# A helical minibinder against an HPt domain protein

The starting design is a 67-residue minibinder that lays its second and third helices across a mostly helical face of an HPt domain-containing protein from Bacillota. All structures and binding outcomes described here are computed predictions, not measurements.

Target sequence: MGNFKSVFEAYGGDYDVTMSRFMGKETLYMKILGMMFQDENLKKLGTAIEENDLDAAFEAAHTLKGVAGNLGLTPFYDSVCRIVEPIRNREEREDYTQMYQEIQDEFSRVDELWKELSALGN

Starting design: SLSLAEQIRIFGAEPSNRRIAENLLEILEEIERAAAEAVGVSPEEIERLLELLRDTNYAFANGGMND

The predicted pose of the binder on its target:
Amino acid sequence: MGNFKSVFEAYGGDYDVTMSRFMGKETLYMKILGMMFQDENLKKLGTAIEENDLDAAFEAAHTLKGVAGNLGLTPFYDSVCRIVEPIRNREEREDYTQMYQEIQDEFSRVDELWKELSALGN
Amino acid sequence: SLSLAEQIRIFGAEPSNRRIAENLLEILEEIERAAAEAVGVSPEEIERLLELLRDTNYAFANGGMND
């Protein structure tokens, strides 16, 4: 059982940089992090890739990038960044489904982070 | 110009955004209460909290920072 900083940094985030945005308010950070699990953009990205709708895919991926960046979720943010730039350029690629799977895997790690951080607040 | 509360309510008009918008409004109400009671929060801190909340709503609504 670690503290908030050690758990966040074990995940791969930079606690000092991230928490400076939240003015050191870990409870506020947790409220906003929880909203990611109510957000539908990951599902929208998957649907858009299946339909080869790169306009919709960009909108969803760009949203995920922005939210992930604000929350300092570096591994998840990096996985989203890898798909955003080819989609921005509307590149034809065979590996969008694989990139999406990597994003889903990284989101499951965000879910684990959430559970670990929530356990500290009991 | 639209207030932050109005911006959040517009975002929440879409049913898939409703729970996020309700959470953002709750946070806004807490910030406003702290400002009105002047308890444990400086005016500068209030301004930073409101800007954080504005950026958060913008990210969920529009996909992050404008180009």

On binder helix 2, Ile20, Asn23 and Leu24 gather around target Met35, Ile27 rests against target Leu28 and Lys31, and Glu30 pairs with that lysine. Helix 3 brings Glu45, Arg48 and Leu49 to the target loop carrying Met23 and Lys25. It then runs along a largely nonpolar strip, with Leu52 at target Phe22, Thr56 at target Ile32, and Ala59 and Phe60 at target Val67. At the binder's tail, Asp67 forms a salt bridge with target Arg88.

## The two contact helices

Trial 1 makes Glu45Trp in helix 3, and the predicted effect is strongly negative. In the parent sequence, meaning the best design so far, this glutamate forms a salt bridge with target Lys25. Tryptophan removes the charge and adds a bulky ring, either of which could be responsible. The variant cannot be placed reliably on the target, so its contacts are unknown.

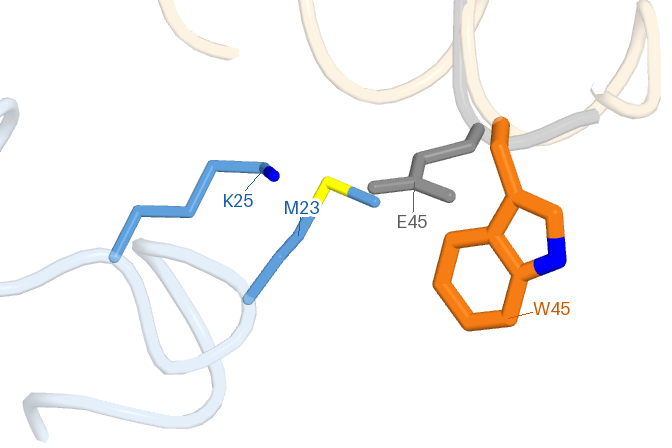
Glu45Trp overlaid on the parent's pose near target Met23 and Lys25, with the old side chain gray, the new one orange and target residues blue. Only one of the repeated predictions is pictured each time, with dashes for its possible hydrogen bonds; the text goes by what most predictions agree on, which may be fewer bonds.

Trial 2, Leu52Arg, is predicted to impair binding severely. The leucine sits midway along helix 3 against target Phe22 and Leu28, and with arginine no convincing complex emerges. A charged group is probably a poor match for this greasy patch.

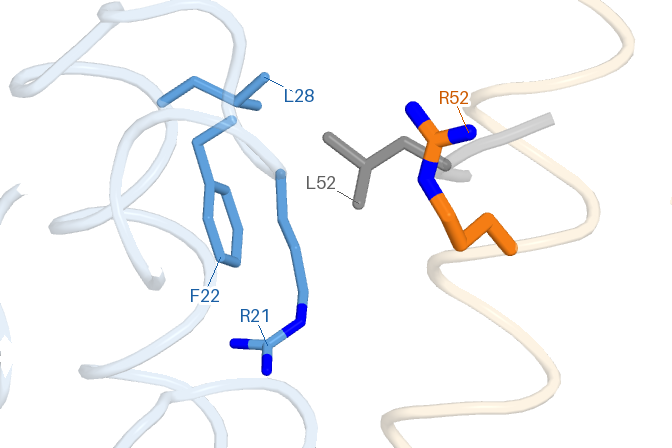
Leu52Arg overlaid on the parent's pose, with target Arg21, Phe22 and Leu28.

Trial 3 combines Ile20Arg, Glu22Arg and Val41Glu, with a large negative predicted effect. Binder Ile20 lies against target Met35, Gln38 and Asp39, whereas Glu22 on the same helix and Val41 in a loop make no lasting contact. The variant's placement is uncertain. I suspect the loss of the isoleucine, but the mutations are not tested separately.

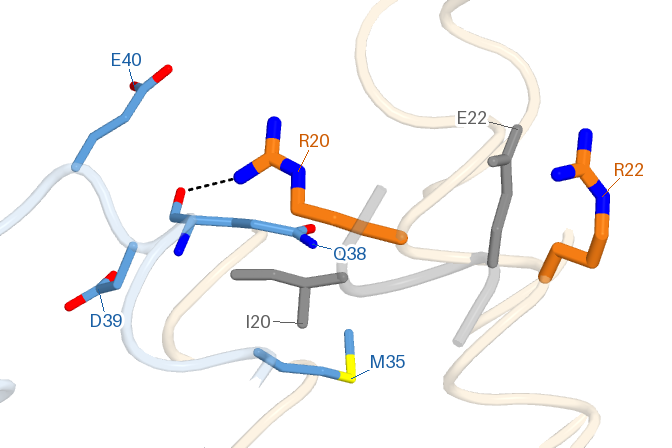
Ile20Arg and Glu22Arg, with target Met35, Gln38, Asp39 and Glu40.

Trial 4 combines Glu14Asn, Thr56Ile and Asn62Tyr, and is predicted to improve binding greatly. Ile56 keeps the threonine's contact with target Ile32 and also reaches target Asn70. In the binder's loops, residue 14 stays off the interface, and Tyr62 only grazes target His62, where asparagine grazed both His62 and Thr63. Binder Ser16 loosens from target Glu40, and binder Leu52 from target Leu28.

Replacing a hydroxyl with hydrocarbon beside Ile32 is a plausible source of the gain, though no mutation can take sole credit. All three enter the parent sequence.

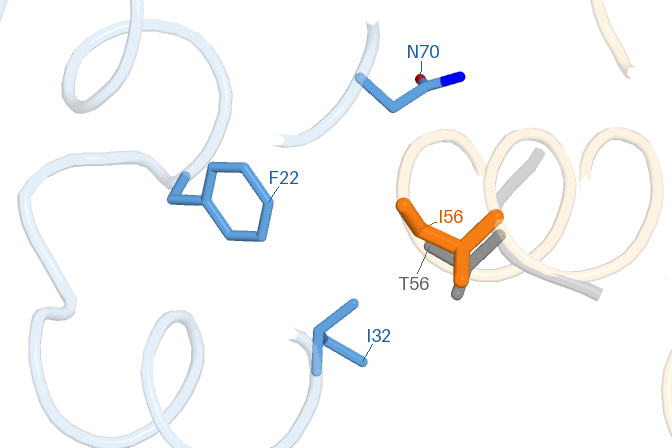
Thr56Ile, with target Phe22, Ile32 and Asn70.

## The helix ends and the tail

In trial 5, Ser16Glu, Ala59Ser and Asn66Phe leave predicted binding essentially unchanged. Glu16 turns a glancing contact with target Lys44 into a salt bridge. Ser59 stays against target Gly66 and Val67 and adds a hydrogen bond to target Asn70. Phe66 bonds through its backbone to target His62, which the asparagine only brushed. The new polar bonds may do little more than repay the cost of displacing water, and the parent sequence stays as it is.

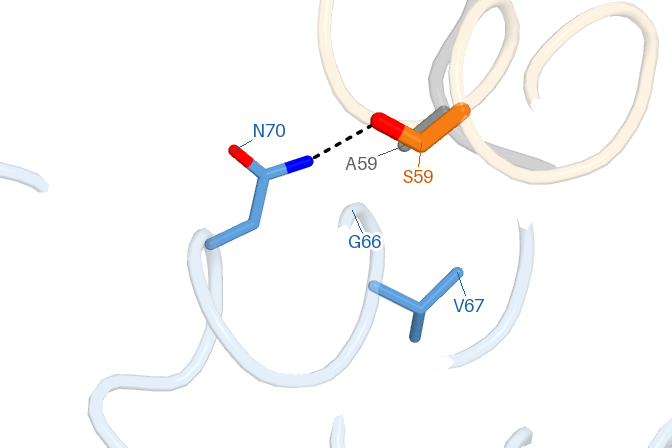
Ala59Ser, with target Gly66, Val67 and Asn70.

Trial 6 introduces Glu45Gly, Arg48Thr and Asp67Ser, and the predicted effect is strongly negative. Gly45 gives up the salt bridge to target Lys25 and most of the contact with Met23. Thr48 still meets Met23 but lacks arginine's hydrogen bond to the backbone of target Ser20. Ser67 disengages, where aspartate lay against target His62 and paired with Lys65 and Arg88. Losing polar anchors at both ends of the site probably explains the drop, and glycine may also weaken the helix.

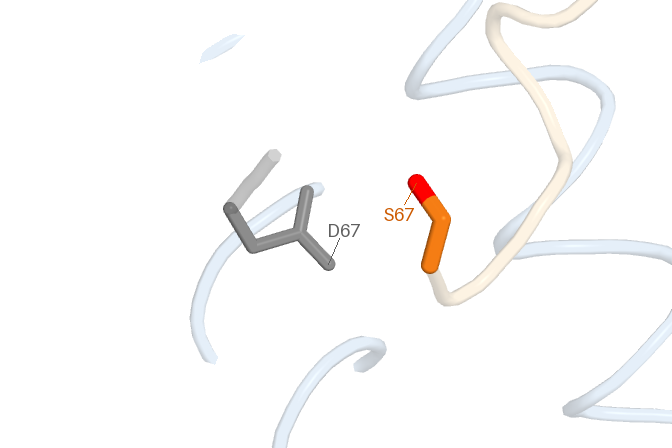
Asp67Ser with the old binder overlaid on the new pose and no target residue near enough to draw.

Trial 7 takes Asn66Phe alone, and the predicted effect is neutral. The asparagine only skims target His62 and Lys65, and the phenylalanine finds no stable partner, so little seems to be lost or gained. The mutation is not kept.

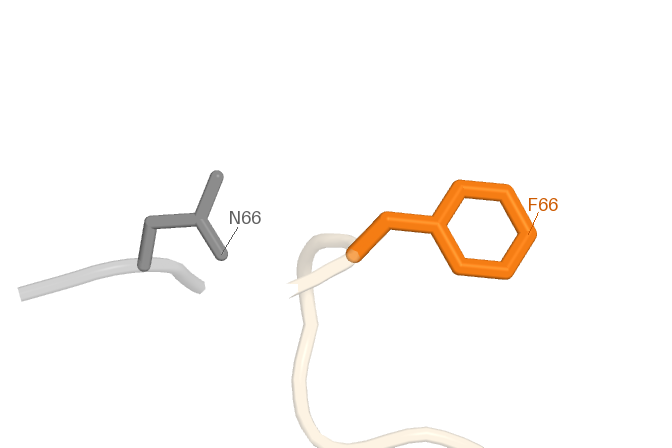
Asn66Phe with the old binder overlaid on the new pose and no target residue within drawing range.

With Ser16Glu, Ala59Ser and Met65Pro, trial 8 shows no appreciable change in predicted binding. The Glu16 salt bridge to target Lys44 and the Ser59 hydrogen bond to target Asn70 both reappear, while Pro65 loses methionine's faint contact with Asn70. As in trial 5, added polar bonds bring no net benefit, and nothing is carried forward.

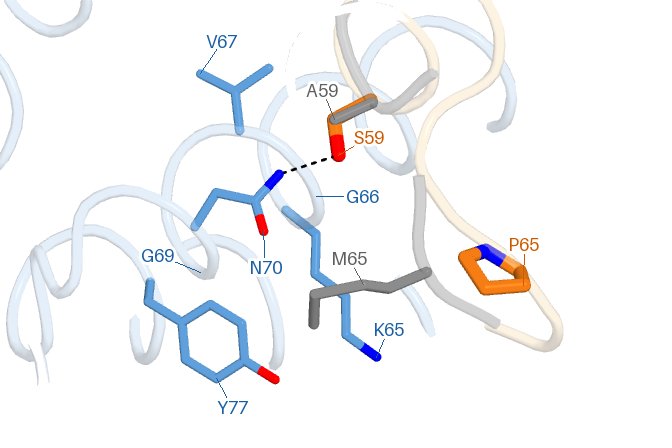
Ala59Ser and Met65Pro, with target residues including Lys65, Gly66, Val67 and Asn70.

Trial 9, Ser16Ala, leaves predicted binding about where it was. Serine brushes target Glu40 and Lys44, and alanine brushes only Glu40. The hydroxyl appears to contribute little at this edge of the site, and the parent sequence keeps its serine.

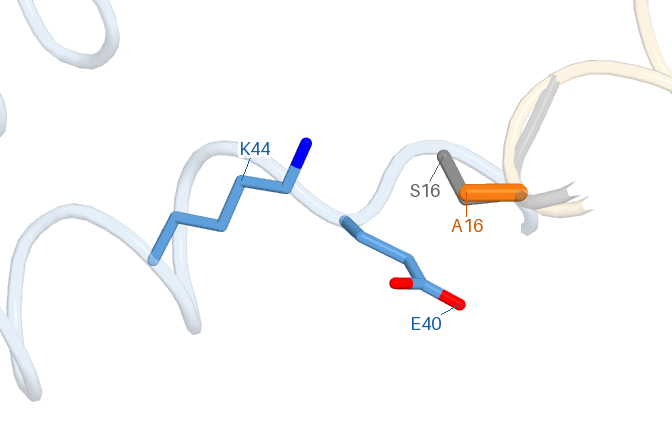
Ser16Ala, with target Glu40 and Lys44.

## Along helix 3

Trial 10 makes Leu52Ala, which is predicted to impair binding greatly. In the parent sequence, the leucine now nestles against target Arg21 and Phe22; with alanine, the binder has no well-defined position. Since alanine brings no charge and suits a helix, this result and trial 2 together suggest that the site needs leucine's nonpolar bulk.

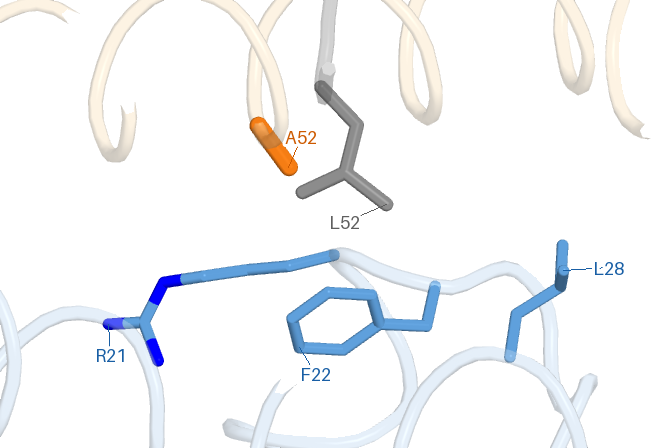
Leu52Ala, with target Arg21, Phe22 and Leu28.

For Arg48Val in trial 11, the predicted effect is negative. Valine preserves the contact with target Met23 but cannot replace arginine's hydrogen bond to the target Ser20 backbone. A new contact between binder Ile56 and target Phe22 does not make up the difference. Arginine's reach and donor groups probably matter, and valine is also a poorer helix former.

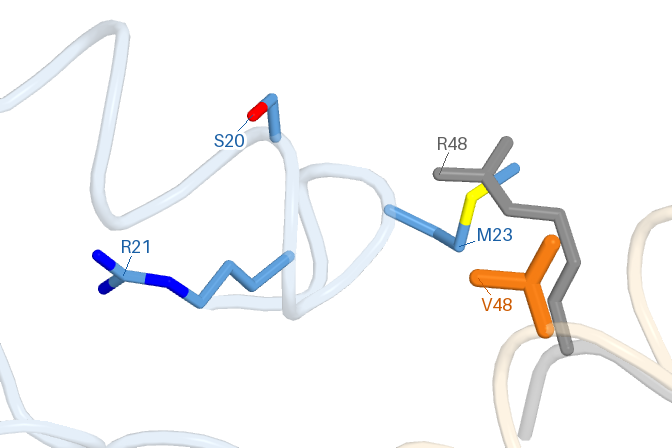
Arg48Val, with target Ser20, Arg21 and Met23.

For Phe60Tyr in trial 12, the predicted effect is positive. The ring remains against target Met35, Asp39 and Val67, and the tyrosine adds a hydrogen bond to Asp39 and a contact with target Thr63. Binder Ala59 trades its Val67 contact for a backbone hydrogen bond to Thr63, and binder Asn66 bonds to target Arg88.

This single mutation joins the parent sequence. Its hydroxyl may pay off because an already seated ring holds it beside the carboxylate, at little cost in flexibility.

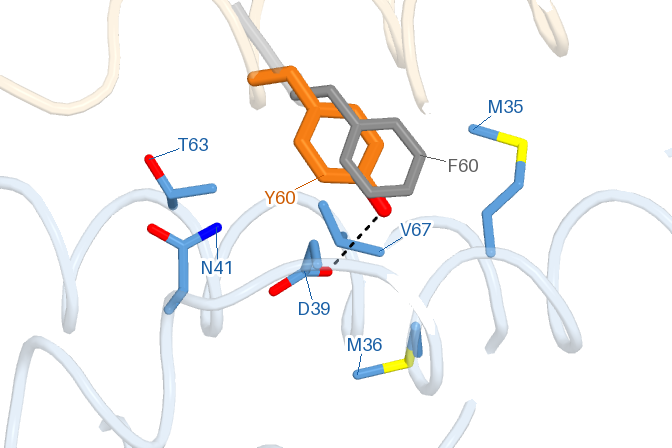
Phe60Tyr, with target residues including Met35, Asp39, Thr63 and Val67.

## The polar rim and the adjoining core

Trial 13 brings together Arg19Leu, Glu45Lys and Met65Gln, with a strongly negative predicted effect. Leu19 keeps the contact with target Gln38, and Gln65 keeps the backbone hydrogen bond that Met65 now makes to target His62. Lys45 still touches target Met23, but puts a positive charge where target Lys25 had an acidic partner. That reversal is the likeliest cause. It is not isolated here, but every variant lacking Glu45 fares much worse.

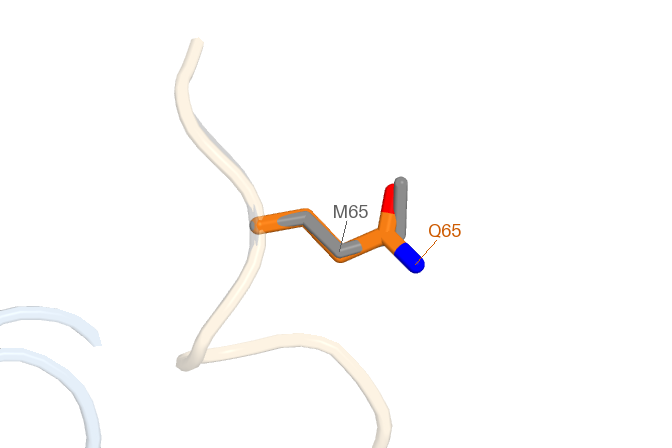
Met65Gln, with no target residue close enough to show.

In trial 14, Asp55Glu, Tyr60Phe and Asn66Asp are predicted to impair binding. Residue 55 only skims target Asn70 with either side chain. Phe60 loses the hydrogen bond to target Asp39, and Asp66 loses the one to target Arg88. The backbone bonds from binder Ala59 to target Thr63 and from binder Gly63 to target His62 also disappear. This fits an undoing of trial 12, although the other mutations may contribute.

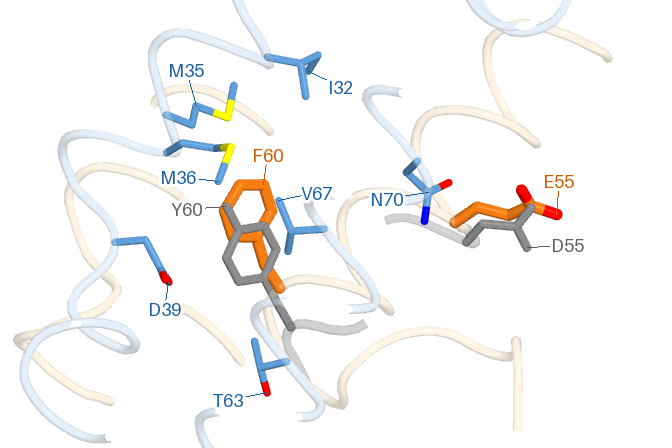
Tyr60Phe and Asp55Glu, with target residues including Met35, Asp39, Thr63 and Asn70.

Trial 15 makes Gly63Lys, and the predicted effect is large and negative. The lysine gains a salt bridge to target Glu59, but glycine's backbone hydrogen bond to target His62 is gone. Binder Met65 and Asp67 lose their hydrogen bonds to His62 too, and Asp67 no longer pairs with target Arg88. Glycine probably permits a backbone turn that lays the whole tail against the target.

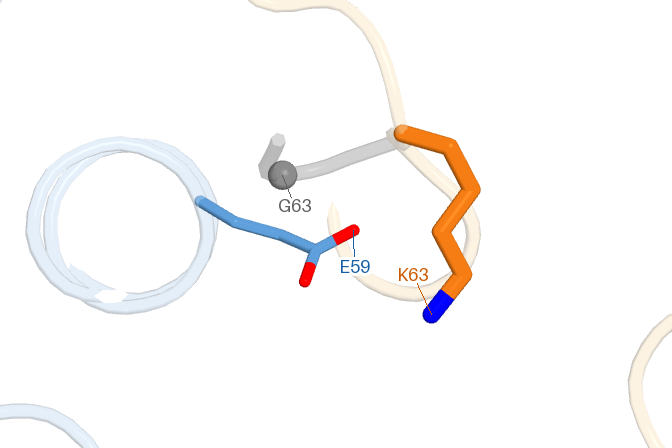
Gly63Lys beside target Glu59, with the old binder overlaid on the new pose.

Trial 16, Asn23Gln, makes little difference to predicted binding. From helix 2, both amides lie against target Met35 and hydrogen-bond to target Gln38, so the extra methylene seems to be accommodated without benefit. The parent sequence retains asparagine.

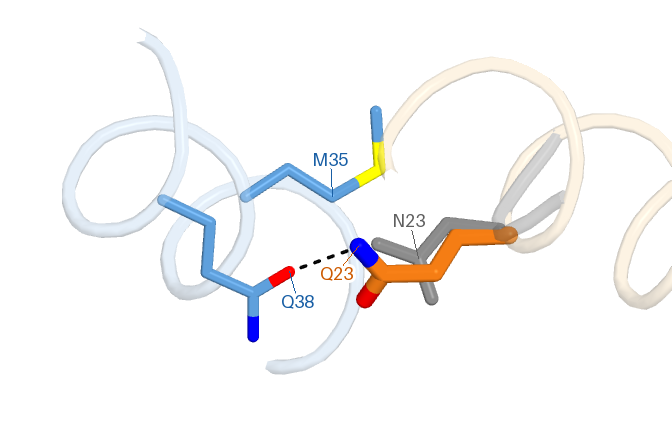
Asn23Gln, with target Met35 and Gln38.

Trial 17 introduces Leu52Glu, Ile56Lys and Met65Arg, which are predicted to impair binding severely. In the parent sequence, Leu52 meets target Arg21 and Phe22, Ile56 meets target Ile32 and Asn70, and Met65 bonds to target His62 through its backbone. The variant gives no dependable complex to inspect. Charges along the nonpolar face of helix 3 are the probable cause, in line with the other Leu52 replacements, though each mutation's share is unknown.

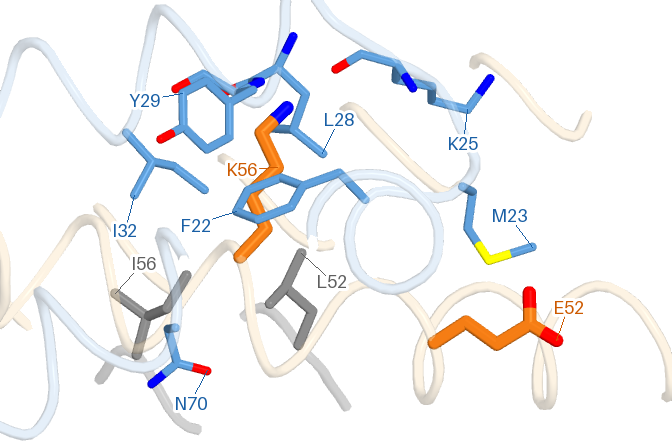
Leu52Glu and Ile56Lys overlaid on the parent's pose, with target residues including Phe22, Leu28, Ile32 and Asn70.

## The interface as a whole

The best design is the one from trial 12, carrying Glu14Asn, Thr56Ile, Phe60Tyr and Asn62Tyr. It is predicted to bind far better than the starting design, and its interface is modelled with confidence.

Final design: SLSLAEQIRIFGANPSNRRIAENLLEILEEIERAAAEAVGVSPEEIERLLELLRDINYAYAYGGMND

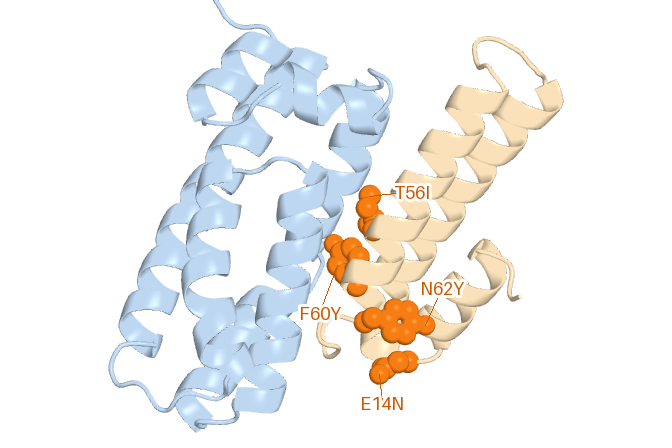
The final complex, with the target pale blue, the binder pale orange and side chains that differ from the start as orange spheres.

The predictions favor a nonpolar center with well-placed polar anchors. On binder helix 3, that means leucine at 52 against target Phe22, probably isoleucine at 56 against target Ile32, and tyrosine at 60 to cover target Met35 and Val67 while bonding to Asp39. On helix 2, Ile20, Leu24 and Ile27 complete the nonpolar face, although none is tested alone.

At one end, the predictions favor glutamate at binder position 45 for target Lys25, and arginine at 48 for the target Ser20 backbone. At the other, they favor glycine at 63, with a tail that reaches target His62 and presents Asp67 to target Arg88. Binder positions 16, 23, 59, 65 and 66 accept some substitutions without predicted gain. The changes to avoid are charging the nonpolar face, shrinking Leu52, removing the acid at 45, and trading the tail's hydrogen bonds for a peripheral salt bridge.